Editing a minibinder against MORN repeat-containing protein 2

The target, MORN repeat-containing protein 2 from Archelosauria, possibly a single domain of it: MEGAEVFKVSFTFLNKDKYEGECTKTPEGKLQRNGHGVHTSANGMTYIGTWKNDKVNGIGRLEHPSGAVYEGEFKDNMFHGAGTYTFPSGAKYIGPFNENKMEGEGDFIDENGVVWTGTFSGSAAVGLKQKLRM

The starting binder, 78 residues long: QEFEFEFDEDEDEEEMEEKVEKIIEEIKEENGGEISPPILIIIFMLLELAIFYKWFKKMMSDSNENGDDDGAPFLKIL

The predicted pose of the binder on its target:
């Protein structure tokens, strides 16, 4: 990656996915997504954010046509670190992720704005408690 | 109430939905035939998140396969 020239590209894959953003060339002359870019899959799912060596990495926003959104940190094509997942209903989870899974202390905010806090681990939730409102 | 379940990487959305139904029934059996509405909502939201992850993983797998091909059809350097 050191000293690599950055190219701004507009690219359409054979499966009709699209990428518009920054790329660099490998020593073999192959383009890799590197830097900021937008990738749109043929089914309408869209990633907006940073890339490292053809992998989603850094800060980004991943949107699905249903209205579902993940916004936060990514590591090597995985949700990782601090993130917010917004459900199509408008409910949200805010908390840490590790390898695409909720991992640690987080808040779930339902579509009516009621906040539940607890410990999330994969598809588990433990110690859920509703936060009091004045 | 507490609950725990896991989705296998090979499960399709229908299989995942069936697993959620089984977990809901197990929670009901443990709690006198009832499940609290907040827990039910959270279980379905976890299902939605798991499905969302599968879509993302498929998007990344498909684009990597295409991105490795020589002769990608519509490259335009700006």
């Amino acid at each position: 990656m050191e000293g690599a020239e950055v190219f701004k590209v507009s690219f359409t894959f054979l499966n009709k996915d699209k990428y518009e953003g920054e790329c660099t060339k490998t020593p073999e002359g192959k383009l890799q997504r590197n830097g900021h870019g937008v990738h749109t899959s043929a089914n309408g799912m869209t990633y907006i954010g940073t890339w490292k060596n053809d992998k989603v990495n850094g800060i980004g926003r991943l949107e699905h046509p249903s209205g579902a959104v993940y916004e936060g940190e990514f590591k090597d094509n995985m949700f990782h670190g601090a993130g917010t997942y917004t459900f199509p209903s408008g409910a949200k989870y805010i908390g840490p992720f590790n390898e695409n899974k909720m991992e640690g202390e987080g808040d779930f905010i339902d579509e009516n704005g009621v906040v539940w806090t607890g410990t999330f681990s994969g598809s588990a939730a433990v110690g859920l408690k509703q936060k009091l409102r004045m | 109430q507490e609950f725990e379940f896991e989705f296998d990487e090979d499960e399709d959305e229908e299989e995942m939905e069936e697993k959620v139904e089984k977990i809901i029934e197990e929670i009901k059996e443990e709690n006198g035939g009832e499940i609290s509405p907040p827990i039910l909502i959270i279980i379905f939201m976890l299902l939605e998140l798991a499905i969302f992850y599968k879509w993302f993983k498929k998007m990344m797998s498909d684009s990597n396969e295409n991105g490795d091909d020589d002769g990608a059809p519509f490259l335009k350097i700006l």

The site was a long, largely β-stranded surface rich in aromatic and aliphatic side chains. The binder's second helix lay along it, running from target W116 and F108 past Y85, F79 and L62 to W51 and R33. The binder's first strand met target A124 and A125, and its C-terminal loop covered the stretch from target F7 to N15. All structures and outcomes here were computed, and none was tested experimentally. Each candidate was compared with its parent, the best design up to that point.

1. I77→G removed a side chain in the C-terminal loop that rested on target F7. The mutant should bind the target about as well as the parent, which was retained. The glycine made no lasting contact, suggesting that this peripheral packing contributed little.

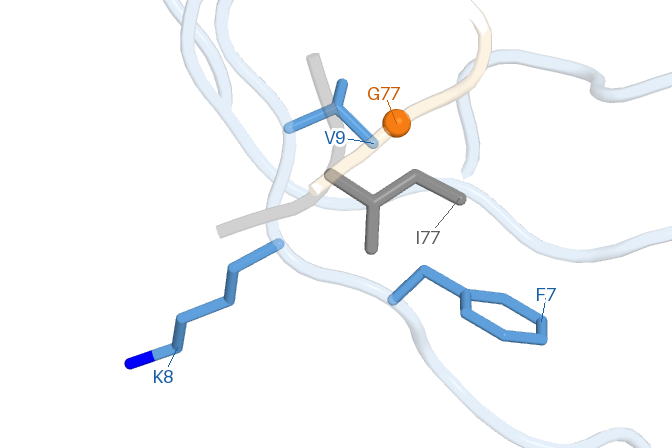
I77→G near target F7, K8 and V9, with the old side chain gray, the new one orange and target residues blue. These views use one predicted model apiece and draw its polar contacts as dashes; only those that persist from model to model count as bonds in the text.

2. L46→I changed a second-helix residue lying against target M102 and S123. I'd call it a predicted winner, and it became the parent. The isoleucine kept S123 and gave up M102, while binder L49 and Y53 both reached target F79. Branching closer to the backbone may have let the helix seat better.

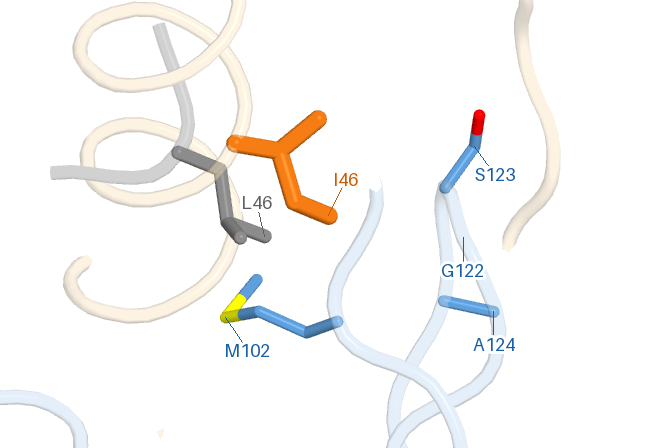
L46→I with target M102, G122, S123 and A124.

3. P73→L replaced a loop proline that leaned on target F13. In a word, the prediction was neutral, so the parent stayed. The leucine touched target T12, L14 and K16 and formed a backbone hydrogen bond with T12, but binder S63 lost target F13. The gains and losses apparently balanced.

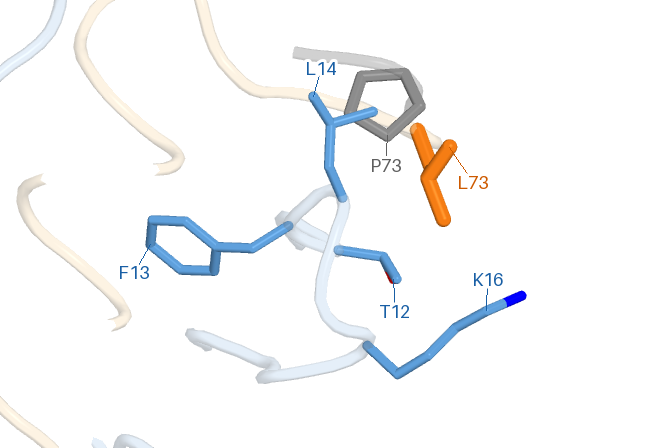
P73→L with target T12, F13, L14 and K16.

4. F56→M/F74→I altered two binder phenylalanines: F56, nestled among target M45, V56, L62, F74, N77 and F79, and the loop's F74, on target T12. The mutant should bind far less avidly than the parent, and it was dropped. No reliable binding arrangement emerged. I suspected the loss of the ring at 56, but this pair could not separate the edits.

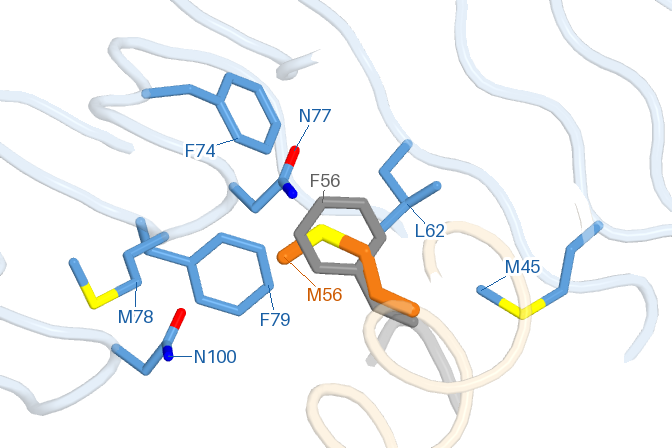
F56→M with target M45, L62, F74, N77 and F79.

5. E2→L/P73→T changed a first-strand glutamate that grazed target V126 and the proline on target F13. I'd call the pair neutral for predicted binding, and it was not kept. The leucine still only grazed V126. The threonine made a backbone hydrogen bond with target T12, as leucine had, probably because both supply the amide hydrogen that proline lacks. Meanwhile binder F3 and F5 lost contacts with target A124 and S123.

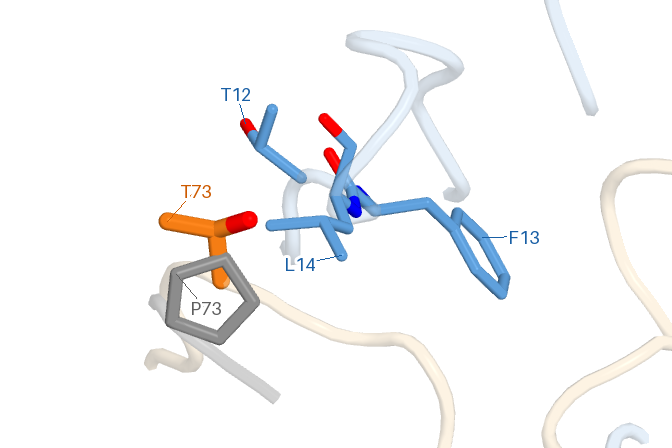
P73→T with target T12, F13 and L14.

6. K22→E/F56→Y paired a first-helix lysine that had no persistent target contact with the phenylalanine in the pocket by target V56. The predicted result, in a word, was worse, and the parent stood. The glutamate also stayed clear of the target. The tyrosine hydrogen-bonded to the backbone of target N77 but lost V56, so accommodating the hydroxyl may have pulled the ring off its hydrophobic seat.

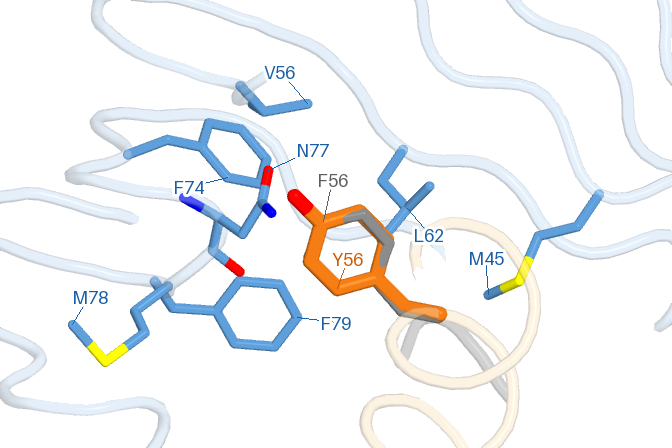
F56→Y with target M45, V56, L62, F74, N77 and F79.

7. W55→R replaced a helix tryptophan packed against target M45 and H64. The mutant should bind more avidly than the parent, and it was carried forward. Arginine kept both contacts, presumably using its long aliphatic stem while leaving the charge near solvent. Binder I46 picked up target G122 and binder L49 reached target K101, hinting at a small adjustment of the helix.

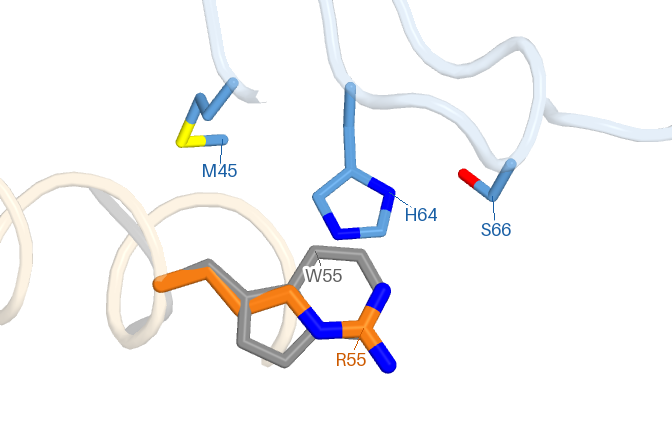
W55→R with target M45, H64 and S66.

8. M60→F/F74→W enlarged a helix residue on target W51, V56 and N77 and a loop residue on target T12. I'd call this a predicted loser, and it was discarded. The phenylalanine kept the methionine's partners, the tryptophan moved to target F11 and L31, and the binder shifted on the target. Extra bulk at either position could have displaced it.

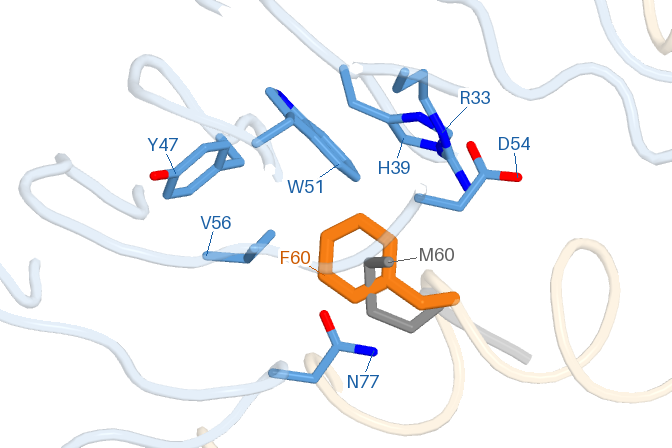
M60→F with target W51, V56, N77 and their neighbors.

9. K76→R changed a loop residue whose backbone hydrogen-bonded to that of target S10. My one-word summary of the prediction would be neutral, leaving the parent in place. The bond survived, as one would expect of a main-chain interaction. New hydrogen bonds from binder R55 to target H64 and from binder F74 to target T12 brought no evident benefit.

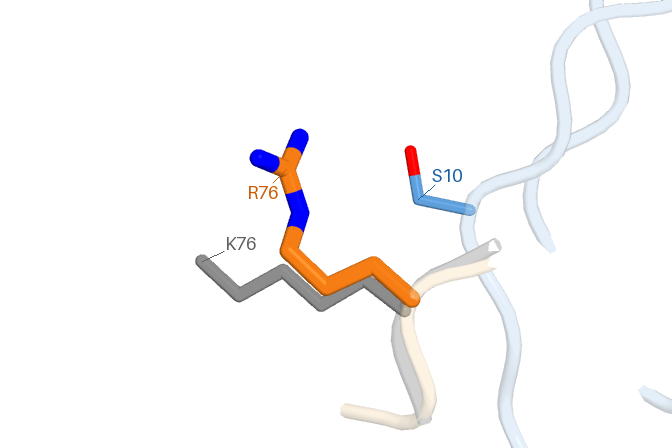
K76→R with target S10.

10. E65→D shortened an acidic loop residue that made no sustained contact with the target. The mutant should bind much as the parent did, and it was not adopted. The aspartate was equally disengaged, so the target probably sensed little difference.

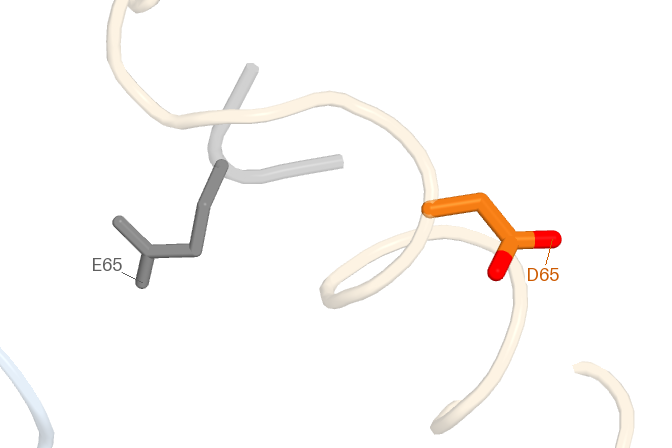
E65→D, with the old binder laid onto the new pose and no target residue near enough to draw.

11. F56→Y/K76→F changed the pocket phenylalanine and the lysine paired through its backbone with target S10. I'd call it a heavy loser in predicted binding, and the parent remained. The S10 bond persisted, while the tyrosine again bonded to the backbone of target N77 and left V56. Binder Y53 lost its own bond to that backbone, suggesting competition between the tyrosines, though the edit at 76 may have added to the damage.

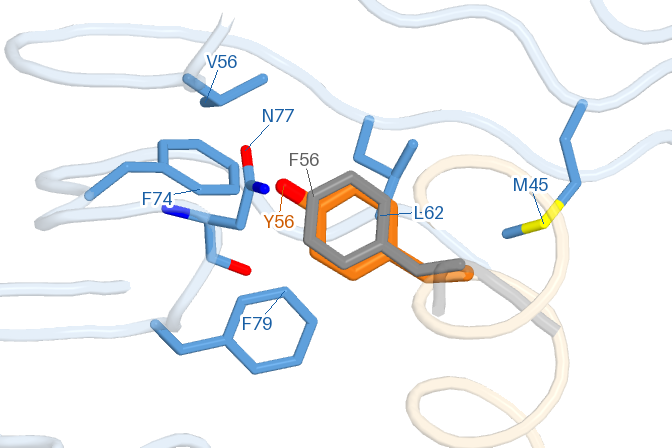
F56→Y with target M45, V56, L62, F74, N77 and F79.

12. F56→I on its own replaced the ring held by target M45, V56, L62, F74 and N77. The prediction came out much worse, and the edit was rejected. The model could not place the binder with any confidence. Taken with the methionine and tyrosine candidates, this suggested a pocket that needed a flat, wholly nonpolar ring.

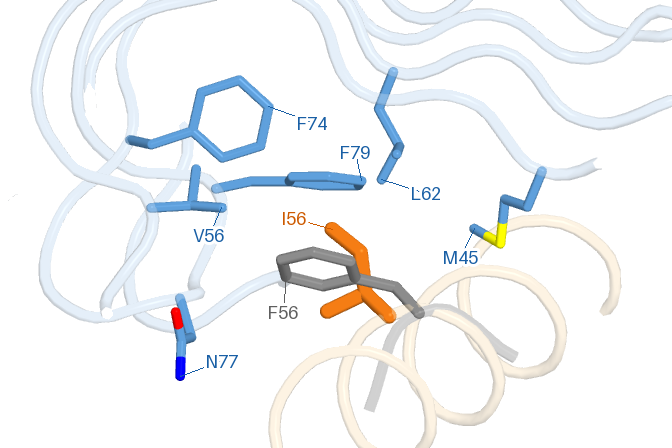
F56→I with target M45, V56, L62, F74, N77 and F79.

13. F52→L/L78→W changed a central helix residue, surrounded by target M45, L62, H64, A68, V69, Y70, F79 and Y85, and the terminal leucine, which lay on target K8, V9, S10 and E20. The mutant should bind less avidly than the parent and was set aside. The leucine at 52 reached only L62, F79 and Y85, while the tryptophan kept only S10 and lost a backbone bond to K8. Either loss could have been responsible.

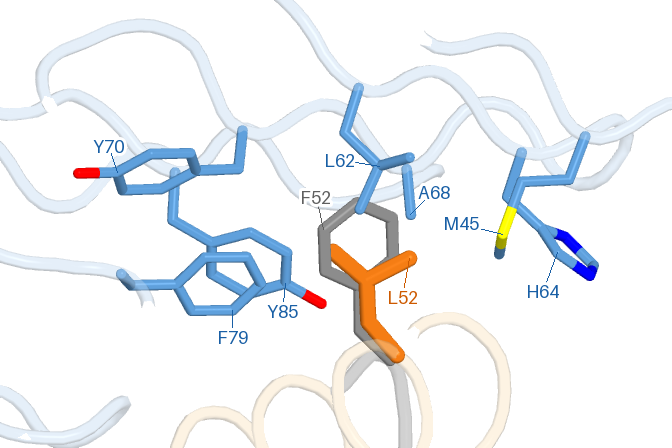
F52→L with target M45, L62, H64, A68, Y70, F79 and Y85.

14. I46→L/Y53→E restored the original leucine beside target G122 and S123 and replaced a tyrosine that packed on target F79 and N100 and hydrogen-bonded to N77 and N100. I'd call it a predicted loser by a wide margin, and it went no further. The leucine returned to target M102. The glutamate formed a salt bridge with target K101 but gave up F79 and the tyrosine's hydrogen bonds, and binder M45 lost much of its packing. The charge pair apparently could not make up for these losses.

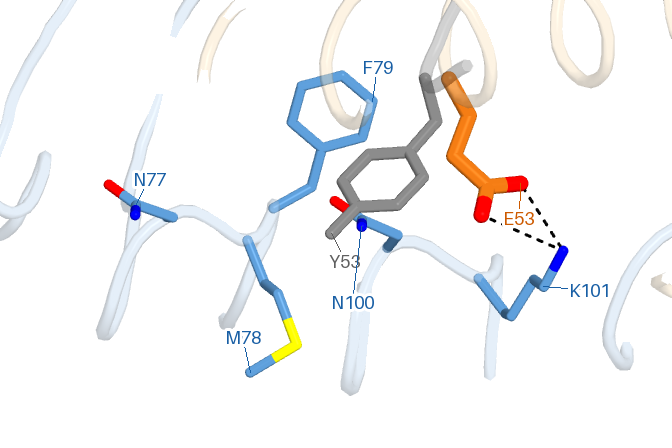
Y53→E with target N77, M78, F79, N100 and K101.

15. F52→V/I77→F shrank the ring enclosed by target L62, Y70, F79, Y85 and their neighbors, and enlarged a loop residue that brushed target K8 and V9. The prediction was far worse, so the parent was kept. The phenylalanine at 77 settled on V9, but the valine touched only target H64. Since position 77 had tolerated glycine, an underfilled pocket at 52 seemed the likelier cause.

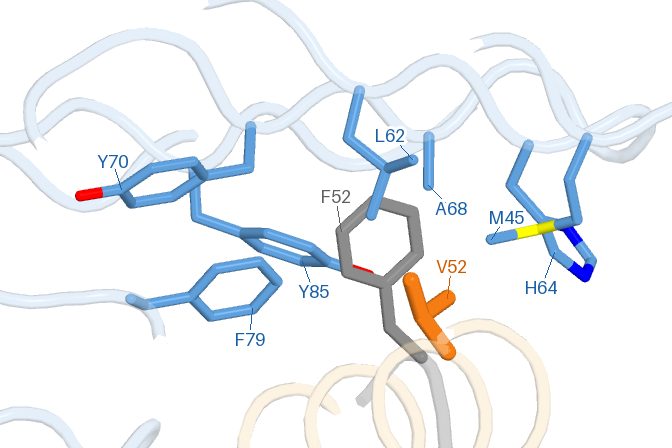
F52→V with target M45, L62, H64, A68, Y70, F79 and Y85.

16. F3→Y/K76→R changed a first-strand residue resting on target A124 and the lysine backbone-bonded to target S10. The mutant should bind more avidly than the parent, and both edits were kept. The tyrosine made a backbone hydrogen bond with target A125, binder E2 and E4 packed alongside, and the arginine retained the S10 bond. K76→R alone had been neutral on this same parent, which pointed to F3→Y, perhaps acting through better strand pairing.

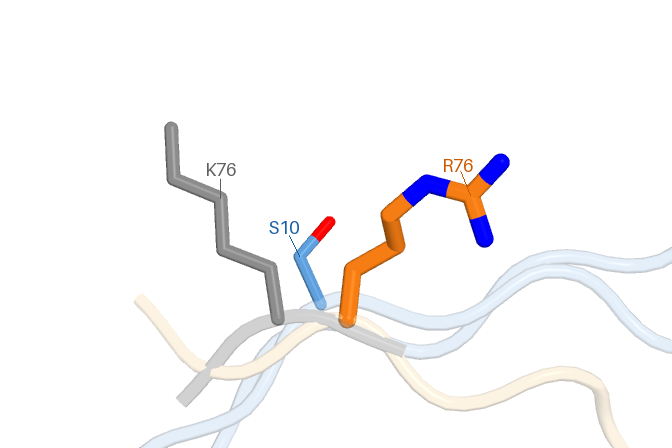
K76→R with target S10.

17. A72→N/F74→A changed a loop alanine with no regular target partner and a phenylalanine that only skimmed target F11 and T12. I'd call the pair neutral in the model, and the parent was unchanged. The asparagine brushed F11 and the new alanine sat on T12, so the ring at 74 looked dispensable.

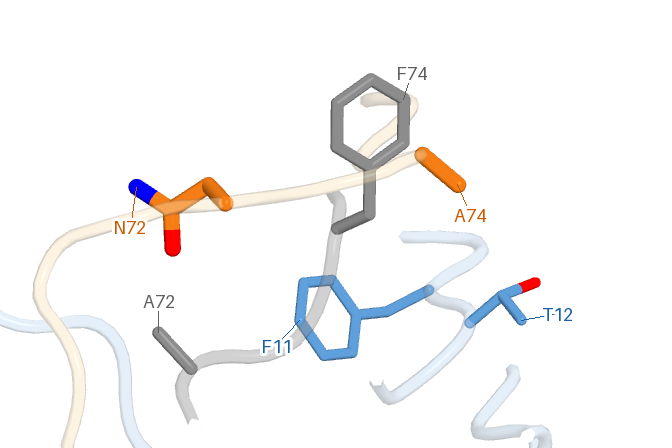
A72→N/F74→A with target F11 and T12.

18. P38→D/L49→I changed a proline near the start of the second helix, on target W116, and a leucine against target F79, Y85, F97 and K101. The prediction, in a word, was better, and this became the parent. The aspartate kept W116, added target G127 and L128, and hydrogen-bonded to the L128 backbone. The isoleucine traded F79 and K101 for target F87 and M102. A new polar anchor and more hydrophobic surroundings were both plausible reasons, and neither edit was tried alone.

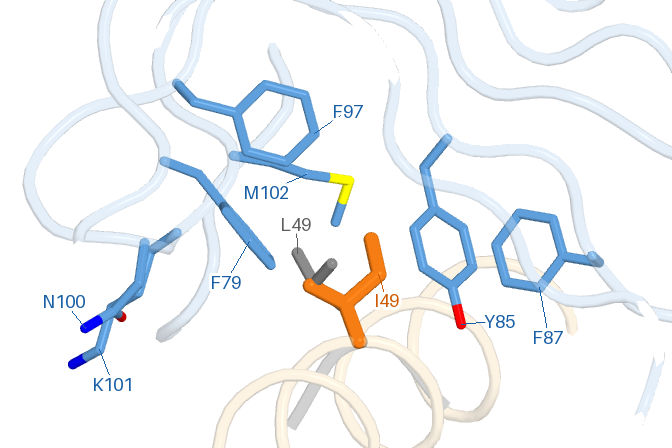
L49→I with target F79, Y85, F87, F97, K101 and M102.

19. M60→L replaced the methionine lying on target W51, V56 and N77. The mutant should bind about as avidly as the parent, which was retained. The leucine kept only N77, suggesting that the W51 and V56 contacts were not essential at this position.

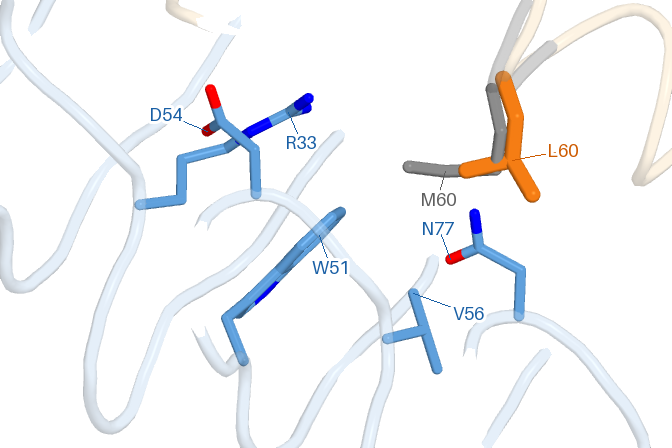
M60→L with target R33, W51, D54, V56 and N77.

The best design overall was candidate 18, carrying F3→Y/P38→D/L46→I/L49→I/W55→R/K76→R. It had a confidently modelled interface and was predicted to bind far better than the starting binder.

Its sequence: QEYEFEFDEDEDEEEMEEKVEKIIEEIKEENGGEISPDILIIIFMILEIAIFYKRFKKMMSDSNENGDDDGAPFLRIL

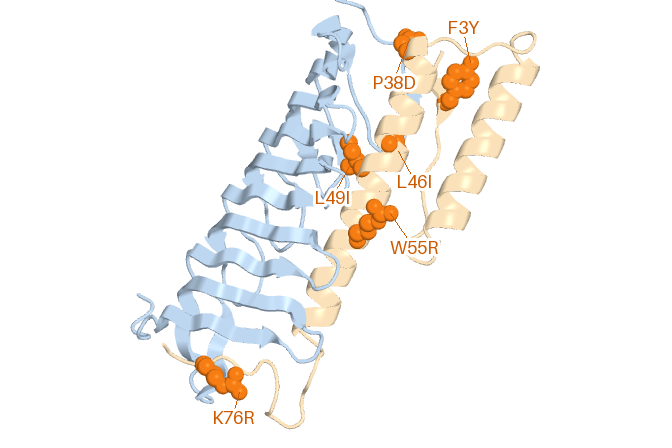
The final complex, with the target pale blue, the binder pale orange and the side chains that differ from the start as orange spheres.

For this target, the predictions favored a helix presenting a mostly hydrophobic face, anchored by phenylalanines at binder positions 52 and 56. The first filled the pocket around target L62, Y70, F79 and Y85, and the second lay against target V56, L62 and F74. Beside them, the better designs kept tyrosine at 53, combining packing with hydrogen bonding, and methionine at 45, against target F87 and F108. The predictions preferred isoleucine at 46 and arginine at 55, and favored aspartate at 38 and isoleucine at 49 as a pair. Tyrosine at 3 appeared to help the first strand pair with the target backbone at A125.

The changes to avoid, on these predictions, were smaller aliphatic residues at 52 or 56 and a hydroxyl on the ring at 56. Glutamate at 53 and added bulk at 60 and 74 were also suspect, though seen only in paired edits. The C-terminal loop tolerated many substitutions, but extra contacts there gave no clear predicted gain by themselves.